# Reading the interface of a minibinder for an ABC transporter substrate-binding protein

The starting design was a 63-residue minibinder modelled with two helices lying against an ABC transporter substrate-binding protein from Paenibacillaceae. All structures and outcomes here came from calculation, so every statement about binding is a prediction rather than a measurement.

Target sequence: MDSYRQKLKDVASLMEQSGEKGKTALFLMTWGKGFNYYGGVRMSPYYKELGFTPFDKMGDYGEISLEGVSELNPDYIFLGEDFTRSADVALKELEQNPVWKNLRAVKNNRVFVVDTEIMGPLAMGQYKGLDVIESIMKGGK

Starting binder: MTREEKILYIKYLIEDIEIRIKQLKDVIENPKEDSPAKINYLIGKIIIYTREIKRTLKEIENE

Co-folded model of the target and the binder:
Amino acid sequence: MDSYRQKLKDVASLMEQSGEKGKTALFLMTWGKGFNYYGGVRMSPYYKELGFTPFDKMGDYGEISLEGVSELNPDYIFLGEDFTRSADVALKELEQNPVWKNLRAVKNNRVFVVDTEIMGPLAMGQYKGLDVIESIMKGGK
Amino acid sequence: MTREEKILYIKYLIEDIEIRIKQLKDVIENPKEDSPAKINYLIGKIIIYTREIKRTLKEIENE
Repeated sequence: MDSYRQKLKDVASLMEQSGEKGKTALFLMTWGKGFNYYGGVRMSPYYKELGFTPFDKMGDYGEISLEGVSELNPDYIFLGEDFTRSADVALKELEQNPVWKNLRAVKNNRVFVVDTEIMGPLAMGQYKGLDVIESIMKGGK
Repeated sequence: MTREEKILYIKYLIEDIEIRIKQLKDVIENPKEDSPAKINYLIGKIIIYTREIKRTLKEIENE
């Protein structure tokens, strides 16, 4: 885990240098008419360690409607995809929805499609999540 | 990892199994042409998480 800890420190430093430390973020996957979210202590690498700001009263996992996402209005949305969930299909449907289009993250191009494993407990997924954040903060996509 | 961190890890693995079971139920109740492949994928994830739980539990027992 020493390489993971070093990477975490490097990306946390990059978050600060980019001015993005403190920004709010939601980690979501589309499901049914809305979303599942990942949050709480289990998402601590992204919140506590990297410096994204979580929303109060959200636990480790739960459900949230698009209207709920709109009330939170996060700076960043990380939208998970895997074999069971195509984010491209979901985004095509969401892009027709006025509530989605008015989200701060959407207007600012801060919606990122990610492998849902970055939200899970497994080490390989967590390393991939750090690579994603690093790429974004270096101006990549 | 400390003993407390291993227990927390097991808790998160259990939560992810619960998530995958919920997804599996939805795929079964809303079948599509690719449902068998999705079912197989979700079962594979549950197996991986279960194996991780057993591995971590063995580490705790060997302390």

The binder's first helix ran from the target's Pro121, past its charged Arg42, Asp60, Asp82 and Glu117, to its Trp31 and Glu63. The second helix lay against the target's Phe83 and Thr84 at one end and its Glu117 and Leu122 at the other.

Each variant was built from, and compared with, the best design so far, called the reference. Mutations always refer to the binder.

## The loops around Pro121 and Phe83

The first variant, Asp16Glu with Ala37Pro, was predicted to be neutral. The longer acid at position 16 still paired with target Arg42 and touched Pro121, while proline took over alanine's contact with target Phe83. Binder Arg20 lost its salt bridge to target Asp82 at no evident net cost. The starting design remained the reference.

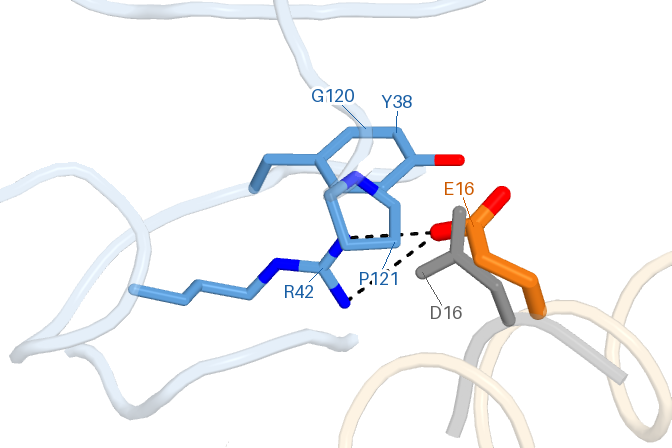
Asp16Glu near target Arg42 and Pro121, with the old side chain in gray, the new one in orange and target residues in blue. These views use one predicted model apiece and draw its polar contacts as dashes; the text counts only contacts that most of the models share.

Tyr9Trp with Ala37Leu was disfavored by the calculation. The larger ring on the first helix kept tyrosine's contact with target Pro121, hydrogen-bonded to its backbone and reached target Gln126. Leucine still met target Phe83. These richer contacts did not explain the decline.

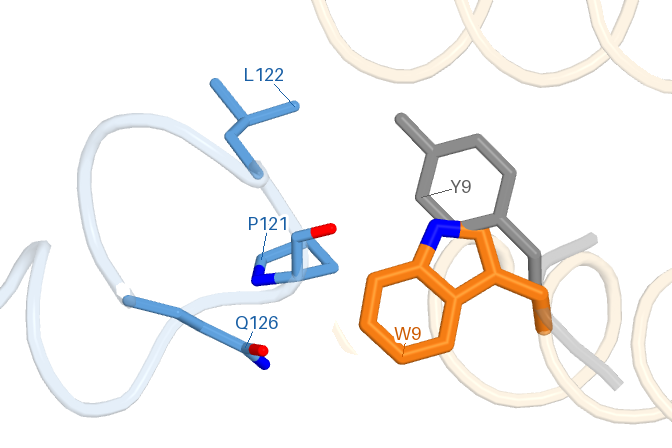
Tyr9Trp beside target Pro121, Leu122 and Gln126.

Lys11Gly, Arg20Pro and Ala37Arg together were predicted to impair binding, and no reliable arrangement of the complex emerged. The mutations removed the side chains that had formed salt bridges with target Asp60, Asp82 and Glu117. Glycine and proline also tend to destabilize helices, so the first helix itself may have suffered.

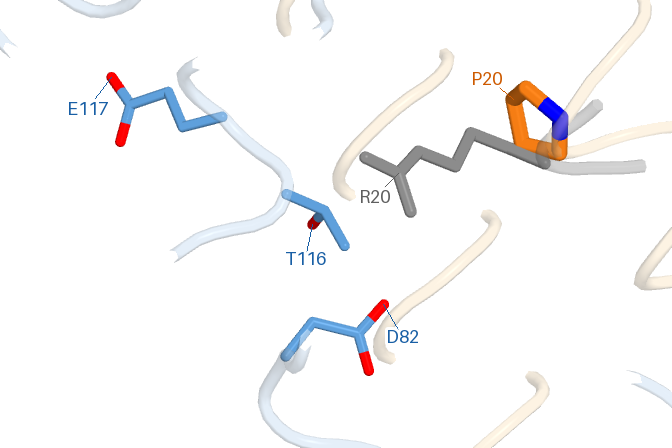
Arg20Pro with target Asp82, Thr116 and Glu117.

## The first helix, from Arg42 to Trp31

With Glu15Lys and Glu52Met, predicted affinity fell. Glu15 had sat between opposite charges, attracted to target Arg42 but close to target Asp60. Lysine paired with Asp60 instead, while binder Lys11 lost its own bridge to that acid. On the second helix, methionine only grazed target Leu122, where glutamate had rested. Either change could have been costly.

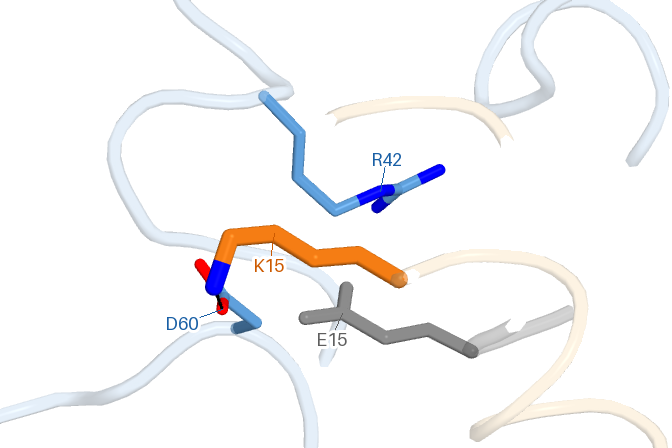
Glu15Lys with target Arg42 and Asp60.

Leu13Asn with Lys22Arg made a better predicted binder and became the reference. Asparagine kept leucine's contact with target Pro121. Arginine preserved the salt bridge to target Glu63 and also lay against Trp31, an aromatic surface that can suit its flat, charged end. Binder Ile48 and Tyr49 gained contacts with target Leu122 and Pro121, respectively, so the benefit may have been spread across both helices.

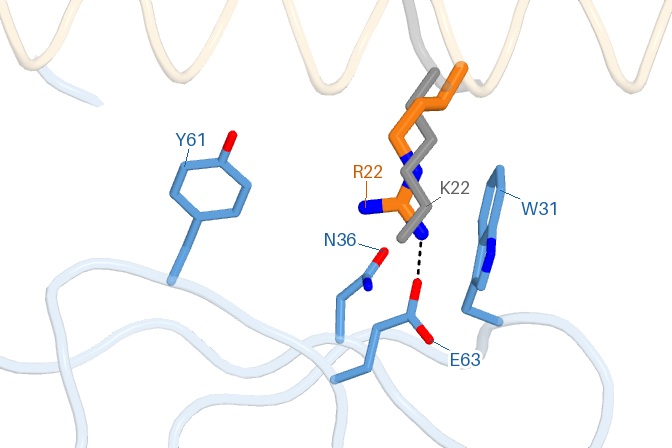
Lys22Arg among target Trp31, Asn36, Tyr61 and Glu63.

The combination of Tyr12Leu, Gln23Glu and Lys45Met was predicted to be beneficial, and all were carried forward. Leucine stayed against target Arg42, without tyrosine's hydrogen bond to its backbone. Position 23 left target Trp31 for a salt bridge with Arg85, despite approaching the like-charged Asp82. Methionine replaced a salt bridge to target Glu117 with simple packing. The new charge pair may have helped offset those lost polar contacts.

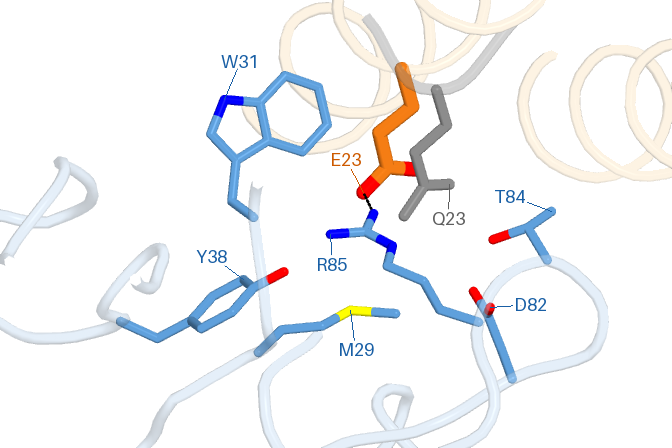
Gln23Glu near target Trp31, Asp82 and Arg85.

Glu15Gln, Leu42Val and Ile47Glu left predicted affinity about the same, and the reference stood. Glutamine hydrogen-bonded to target Arg42 and Asp60, giving up a salt bridge but removing a repulsion. The shorter valine hardly reached target Thr84, and position 47 had no consistent partner before or after. Small gains and losses may have cancelled.

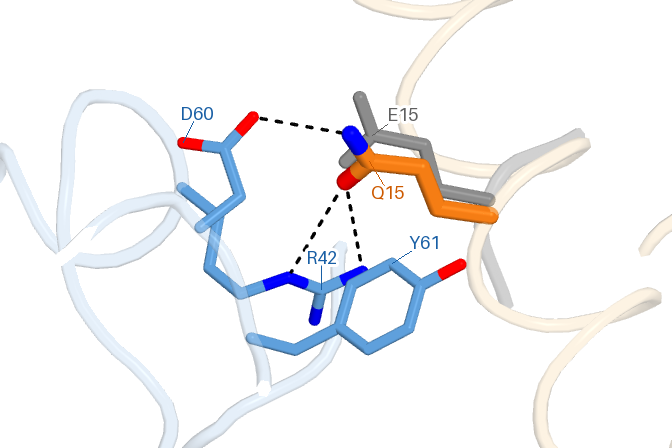
Glu15Gln with target Arg42, Asp60 and Tyr61.

## Around Glu117, Asp82 and Pro121

Predicted affinity fell sharply with Met45Lys, Ile48Phe and Tyr49Ser. Lysine recovered its salt bridge to target Glu117, and phenylalanine still touched target Leu122. Serine, however, lost tyrosine's hydrogen bond to Glu117 and its packing against Pro121 and Leu122. Binder Arg20 also let go of Glu117. Removing a ring that served both polar and nonpolar partners was a plausible cause, though it was not tested alone.

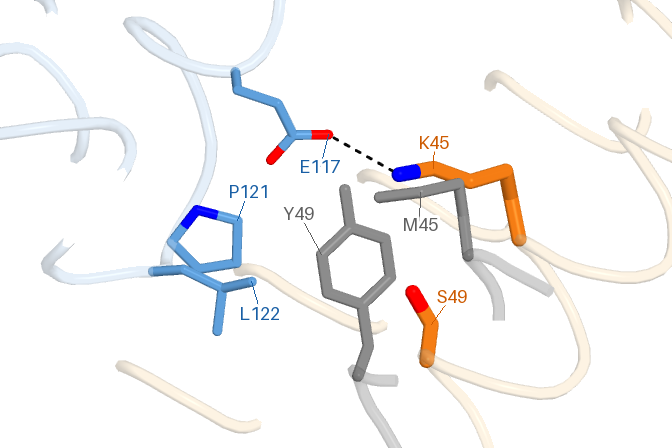
Tyr49Ser and Met45Lys near target Glu117, Pro121 and Leu122.

Asp16Glu, Arg22Lys and Leu42Arg gave a poorer predicted binder. Glutamate kept the bridge to target Arg42, but lysine lost contact with target Trp31. The new arginine on the second helix reached target Trp31, Thr84 and Asp82, while approaching the positive Arg85. Binder Arg20 lost its bridges to Asp82 and Glu117, suggesting that the newcomer competed with it.

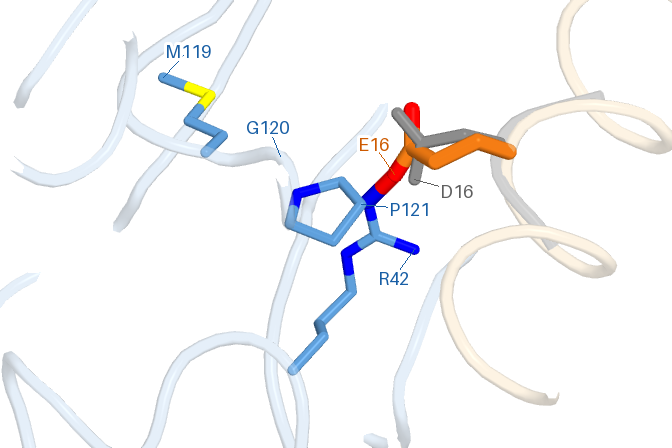
Asp16Glu near target Arg42, Met119 and Pro121.

The calculation disfavored Glu15Lys with Arg20Lys. The binder shifted, and Lys15 lay against target Tyr38 and Tyr61 rather than pairing with Arg42. Lys20 held target Glu117 and hydrogen-bonded to Thr116, but missed Asp82. Arginine's broad charged end may span these acids better than lysine's compact one, although Glu15Lys had also appeared in an earlier disfavored variant.

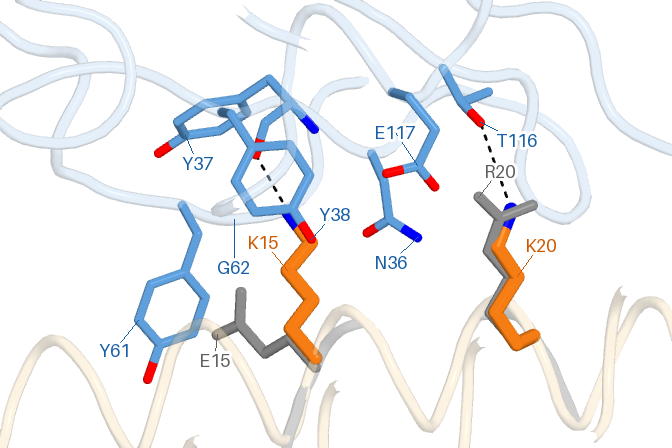
Glu15Lys and Arg20Lys near target Tyr38, Tyr61, Thr116 and Glu117, with the old binder laid onto the new pose.

Tyr9His with Asp26Asn was predicted to be strongly deleterious. The smaller, more polar histidine only skimmed target Pro121. Asparagine stayed against target Trp31 but lacked aspartate's charge, and binder Arg20 lost its bridge to target Asp82. Weaker cover of the proline and altered charge at the helix's other end could each have contributed.

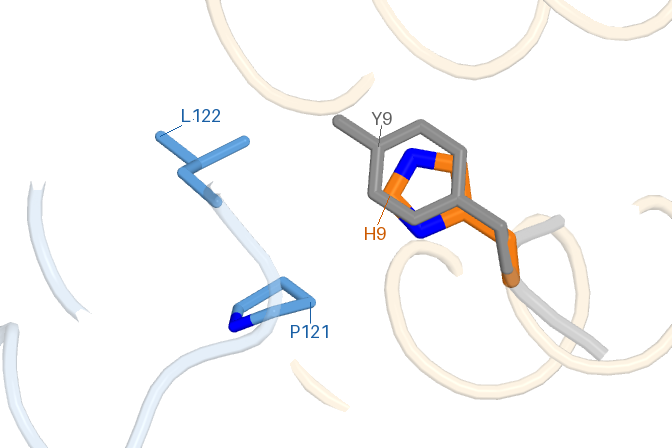
Tyr9His beside target Pro121 and Leu122.

## The Arg42 patch and its neighbors

Predicted affinity rose with Glu15Gln, Asp16Ser and Ala37Lys, making this the new reference. Glutamine again hydrogen-bonded to target Arg42 and Asp60. Serine replaced aspartate's salt bridge to Arg42 with a hydrogen bond, removing a negative charge near target Glu117. Binder Leu12 gained a backbone hydrogen bond to Arg42 and a contact with Pro121, while Lys37 left target Phe83 and found no stable partner. Neutral polar groups may suit this patch because they can engage Arg42 without repelling the nearby acids.

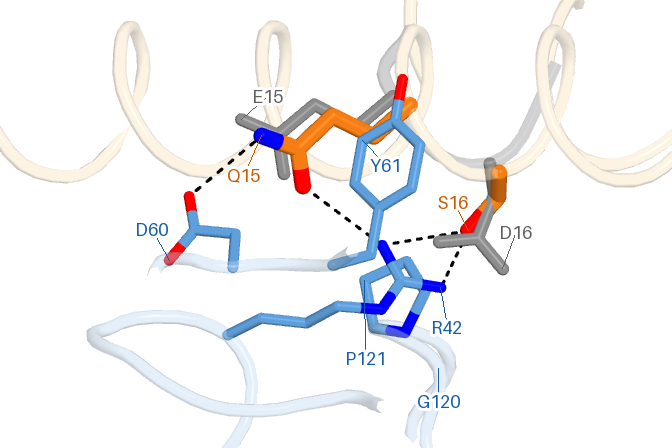
Glu15Gln and Asp16Ser near target Arg42, Asp60, Tyr61 and Pro121.

Asn13Ile, Arg20Asn and Tyr49Phe were predicted to impair binding. Isoleucine and phenylalanine each touched target Pro121 and Leu122, but phenylalanine lacked the hydroxyl that had bonded to target Glu117. Asn20 made no salt bridge to that residue or to Asp82, and the binder moved. Extra nonpolar contact apparently could not replace those polar anchors.

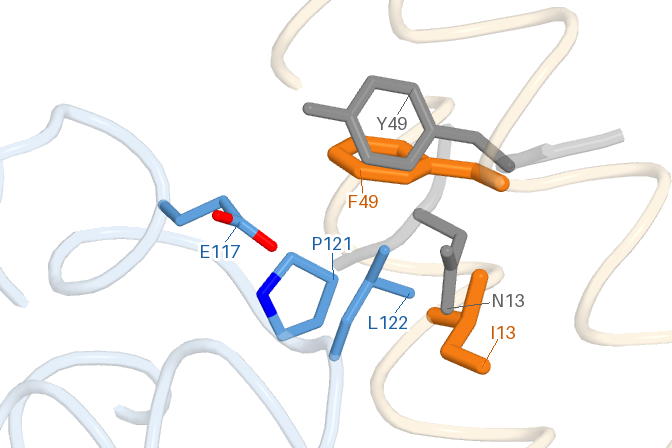
Tyr49Phe and Asn13Ile near target Glu117, Pro121 and Leu122.

A variant carrying Asn13Leu, Arg22Lys and Glu23Gln was a poorer predicted binder. Leucine touched target Pro121 as asparagine had, and glutamine stayed against target Trp31 while shedding the repulsion with Asp82. Lysine, though, lost arginine's contacts with target Trp31 and Glu63. That was the clearest structural loss, but the three reversions could not be separated.

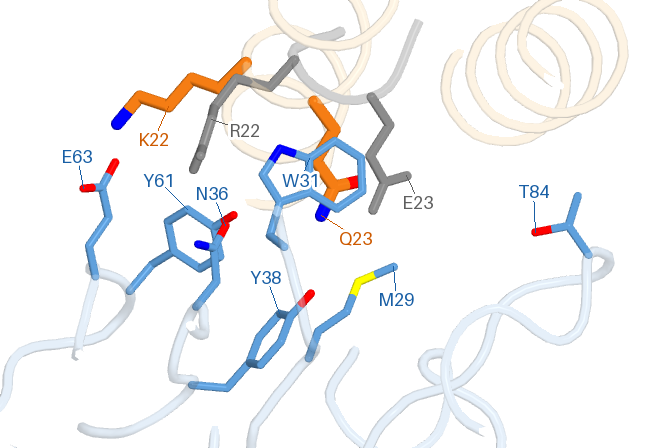
Glu23Gln and Arg22Lys near target Trp31, Tyr61 and Glu63.

Glu18Arg, Arg20Ala and Tyr41Trp were strongly disfavored by the calculation. Position 18 lost its hydrogen bond to target Tyr61, and alanine could not reach target Asp82 or Glu117. In a shifted complex, tryptophan touched target Met29 and Phe83, whereas tyrosine had covered the loop from Asp82 to Thr84. Both helices seemed to lose their footing together.

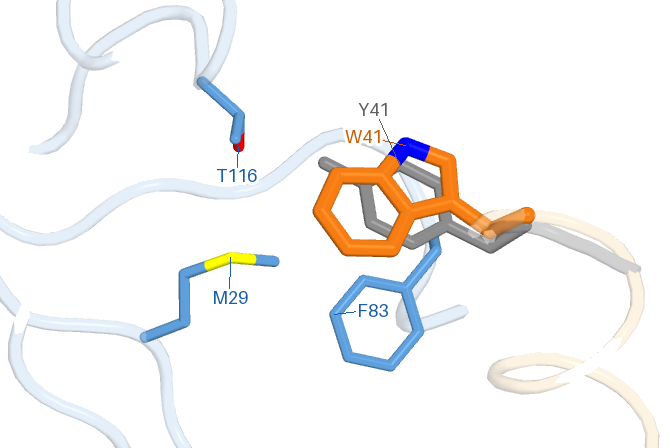
Tyr41Trp near target Met29, Phe83 and Thr116, with the old binder laid onto the new pose.

## Trp31 and the length of the interface

Arg22Lys with Asp26Glu was predicted to improve binding and became the reference. This time lysine kept the contacts with target Trp31 and Glu63 and added a hydrogen bond to Asn36. Glutamate remained against Trp31. Lysine had lost its grip on Trp31 in earlier variants, so its fit probably depended on its neighbors, perhaps including the longer acid one helical turn away.

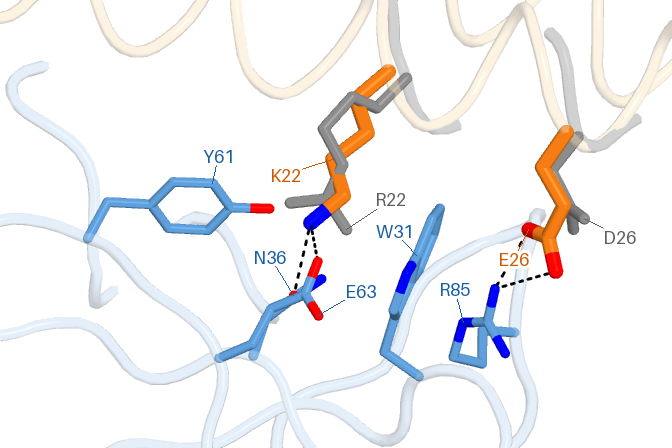
Arg22Lys and Asp26Glu near target Trp31, Asn36, Glu63 and Arg85.

Predicted affinity declined with Tyr9Leu and Gln15Asp. Leucine made only faint contact with target Pro121, and binder Leu12 slipped off that residue too. Aspartate lost glutamine's hydrogen bonds to target Arg42 and Asp60 and put a negative charge beside the latter. It seemed to bring back glutamate's repulsion without its compensating salt bridge.

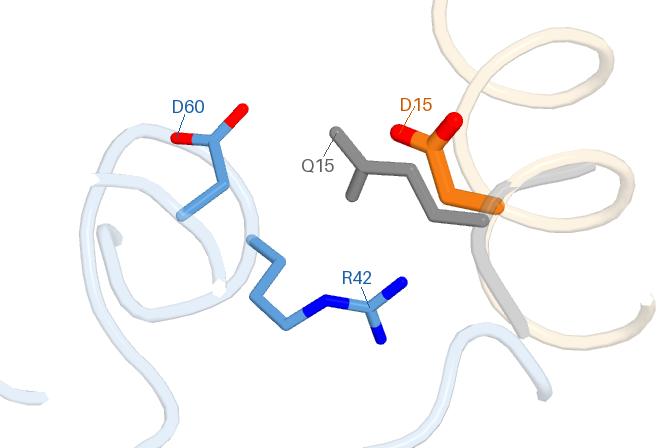
Gln15Asp with target Arg42 and Asp60.

Ser16Asn with Glu26Arg produced a much poorer predicted binder. Asparagine kept the hydrogen bond to target Arg42 and touched Pro121, while arginine still met target Trp31. The losses lay elsewhere: binder Leu12, Arg20 and Lys22 gave up polar contacts with target Arg42, Asp82 and Asn36, respectively. Added bulk at position 16 or reversed charge at 26 may have disturbed the helix's seating.

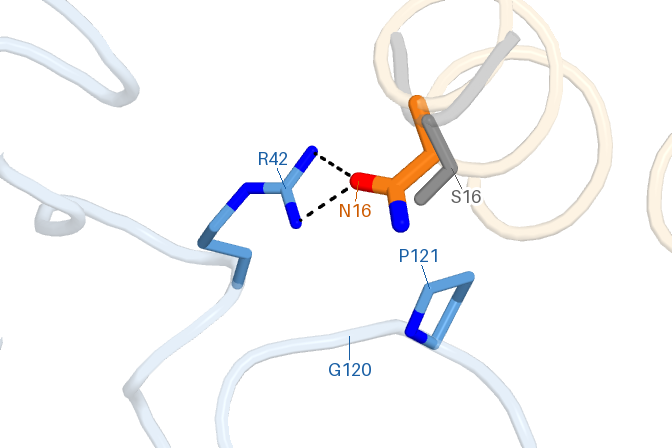
Ser16Asn near target Arg42, Gly120 and Pro121.

Leu12Asp, Arg20Asn and Tyr41Arg were predicted to be highly deleterious, and the complex could not be modelled with confidence. Together they removed the leucine lying against target Arg42 and Pro121, the arginine bridging target Asp82 and Glu117, and the ring covering target Phe83 and its neighbors. Probably too much of the interface changed at once.

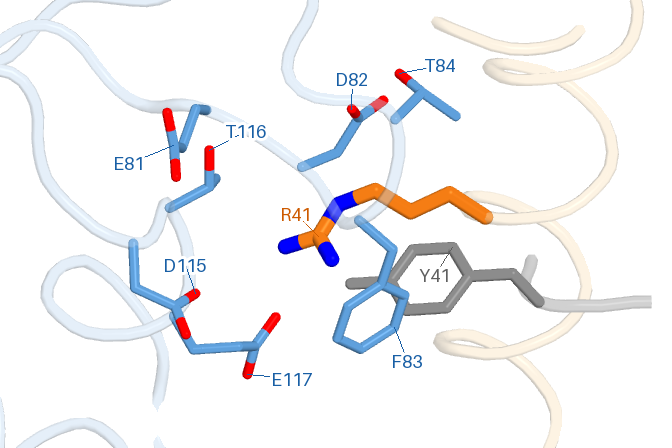
Tyr41Arg with target Asp82, Phe83, Thr84 and Glu117.

## What this surface asks of a binder

The best design was the reference made by Arg22Lys and Asp26Glu. It was a far better predicted binder than the start, with a confidently modelled interface. It carried Tyr12Leu, Leu13Asn, Glu15Gln, Asp16Ser, Gln23Glu, Asp26Glu, Ala37Lys and Lys45Met, with position 22 back at lysine.

Final binder: MTREEKILYIKLNIQSIEIRIKELKEVIENPKEDSPKKINYLIGMIIIYTREIKRTLKEIENE

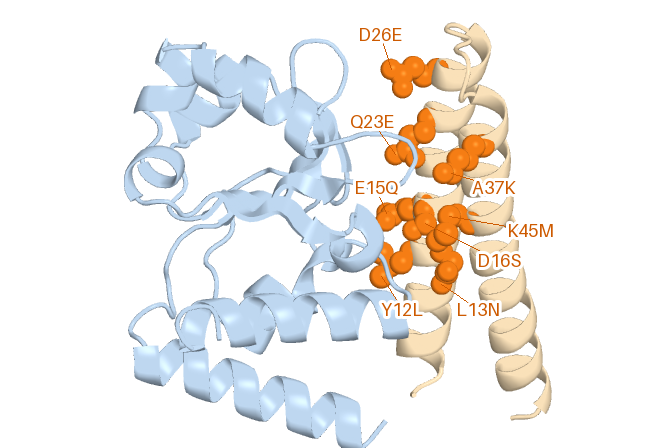
The final complex, with the target in pale blue, the binder in pale orange and side chains that differ from the start as orange spheres.

Because mutations always came in groups, the preferences at single positions are inferences. The predictions favor arginine at binder position 20, between target Asp82 and Glu117, and every variant that replaced it was disfavored. The same held for the binder's tyrosines at 9, against target Pro121, at 41, over the target's Phe83 loop, and at 49, linking target Glu117 and Leu122.

Around target Arg42, the predictions favor leucine at binder position 12 and neutral hydrogen bonders next to it: glutamine at 15 and a small serine at 16. Near target Trp31, they favor a positive residue at 22 that reaches Glu63, and an acid at 26. Binder Asn13, Glu23 and Met45 also arrived in favored variants, while position 37 accepted proline or lysine in neutral or favored ones.

The predictions argue against lysine or aspartate at binder position 15, removing the negative charge at 26, helix breakers within the first helix, and any gain in contacts that pulls Arg20 away from the target's acids.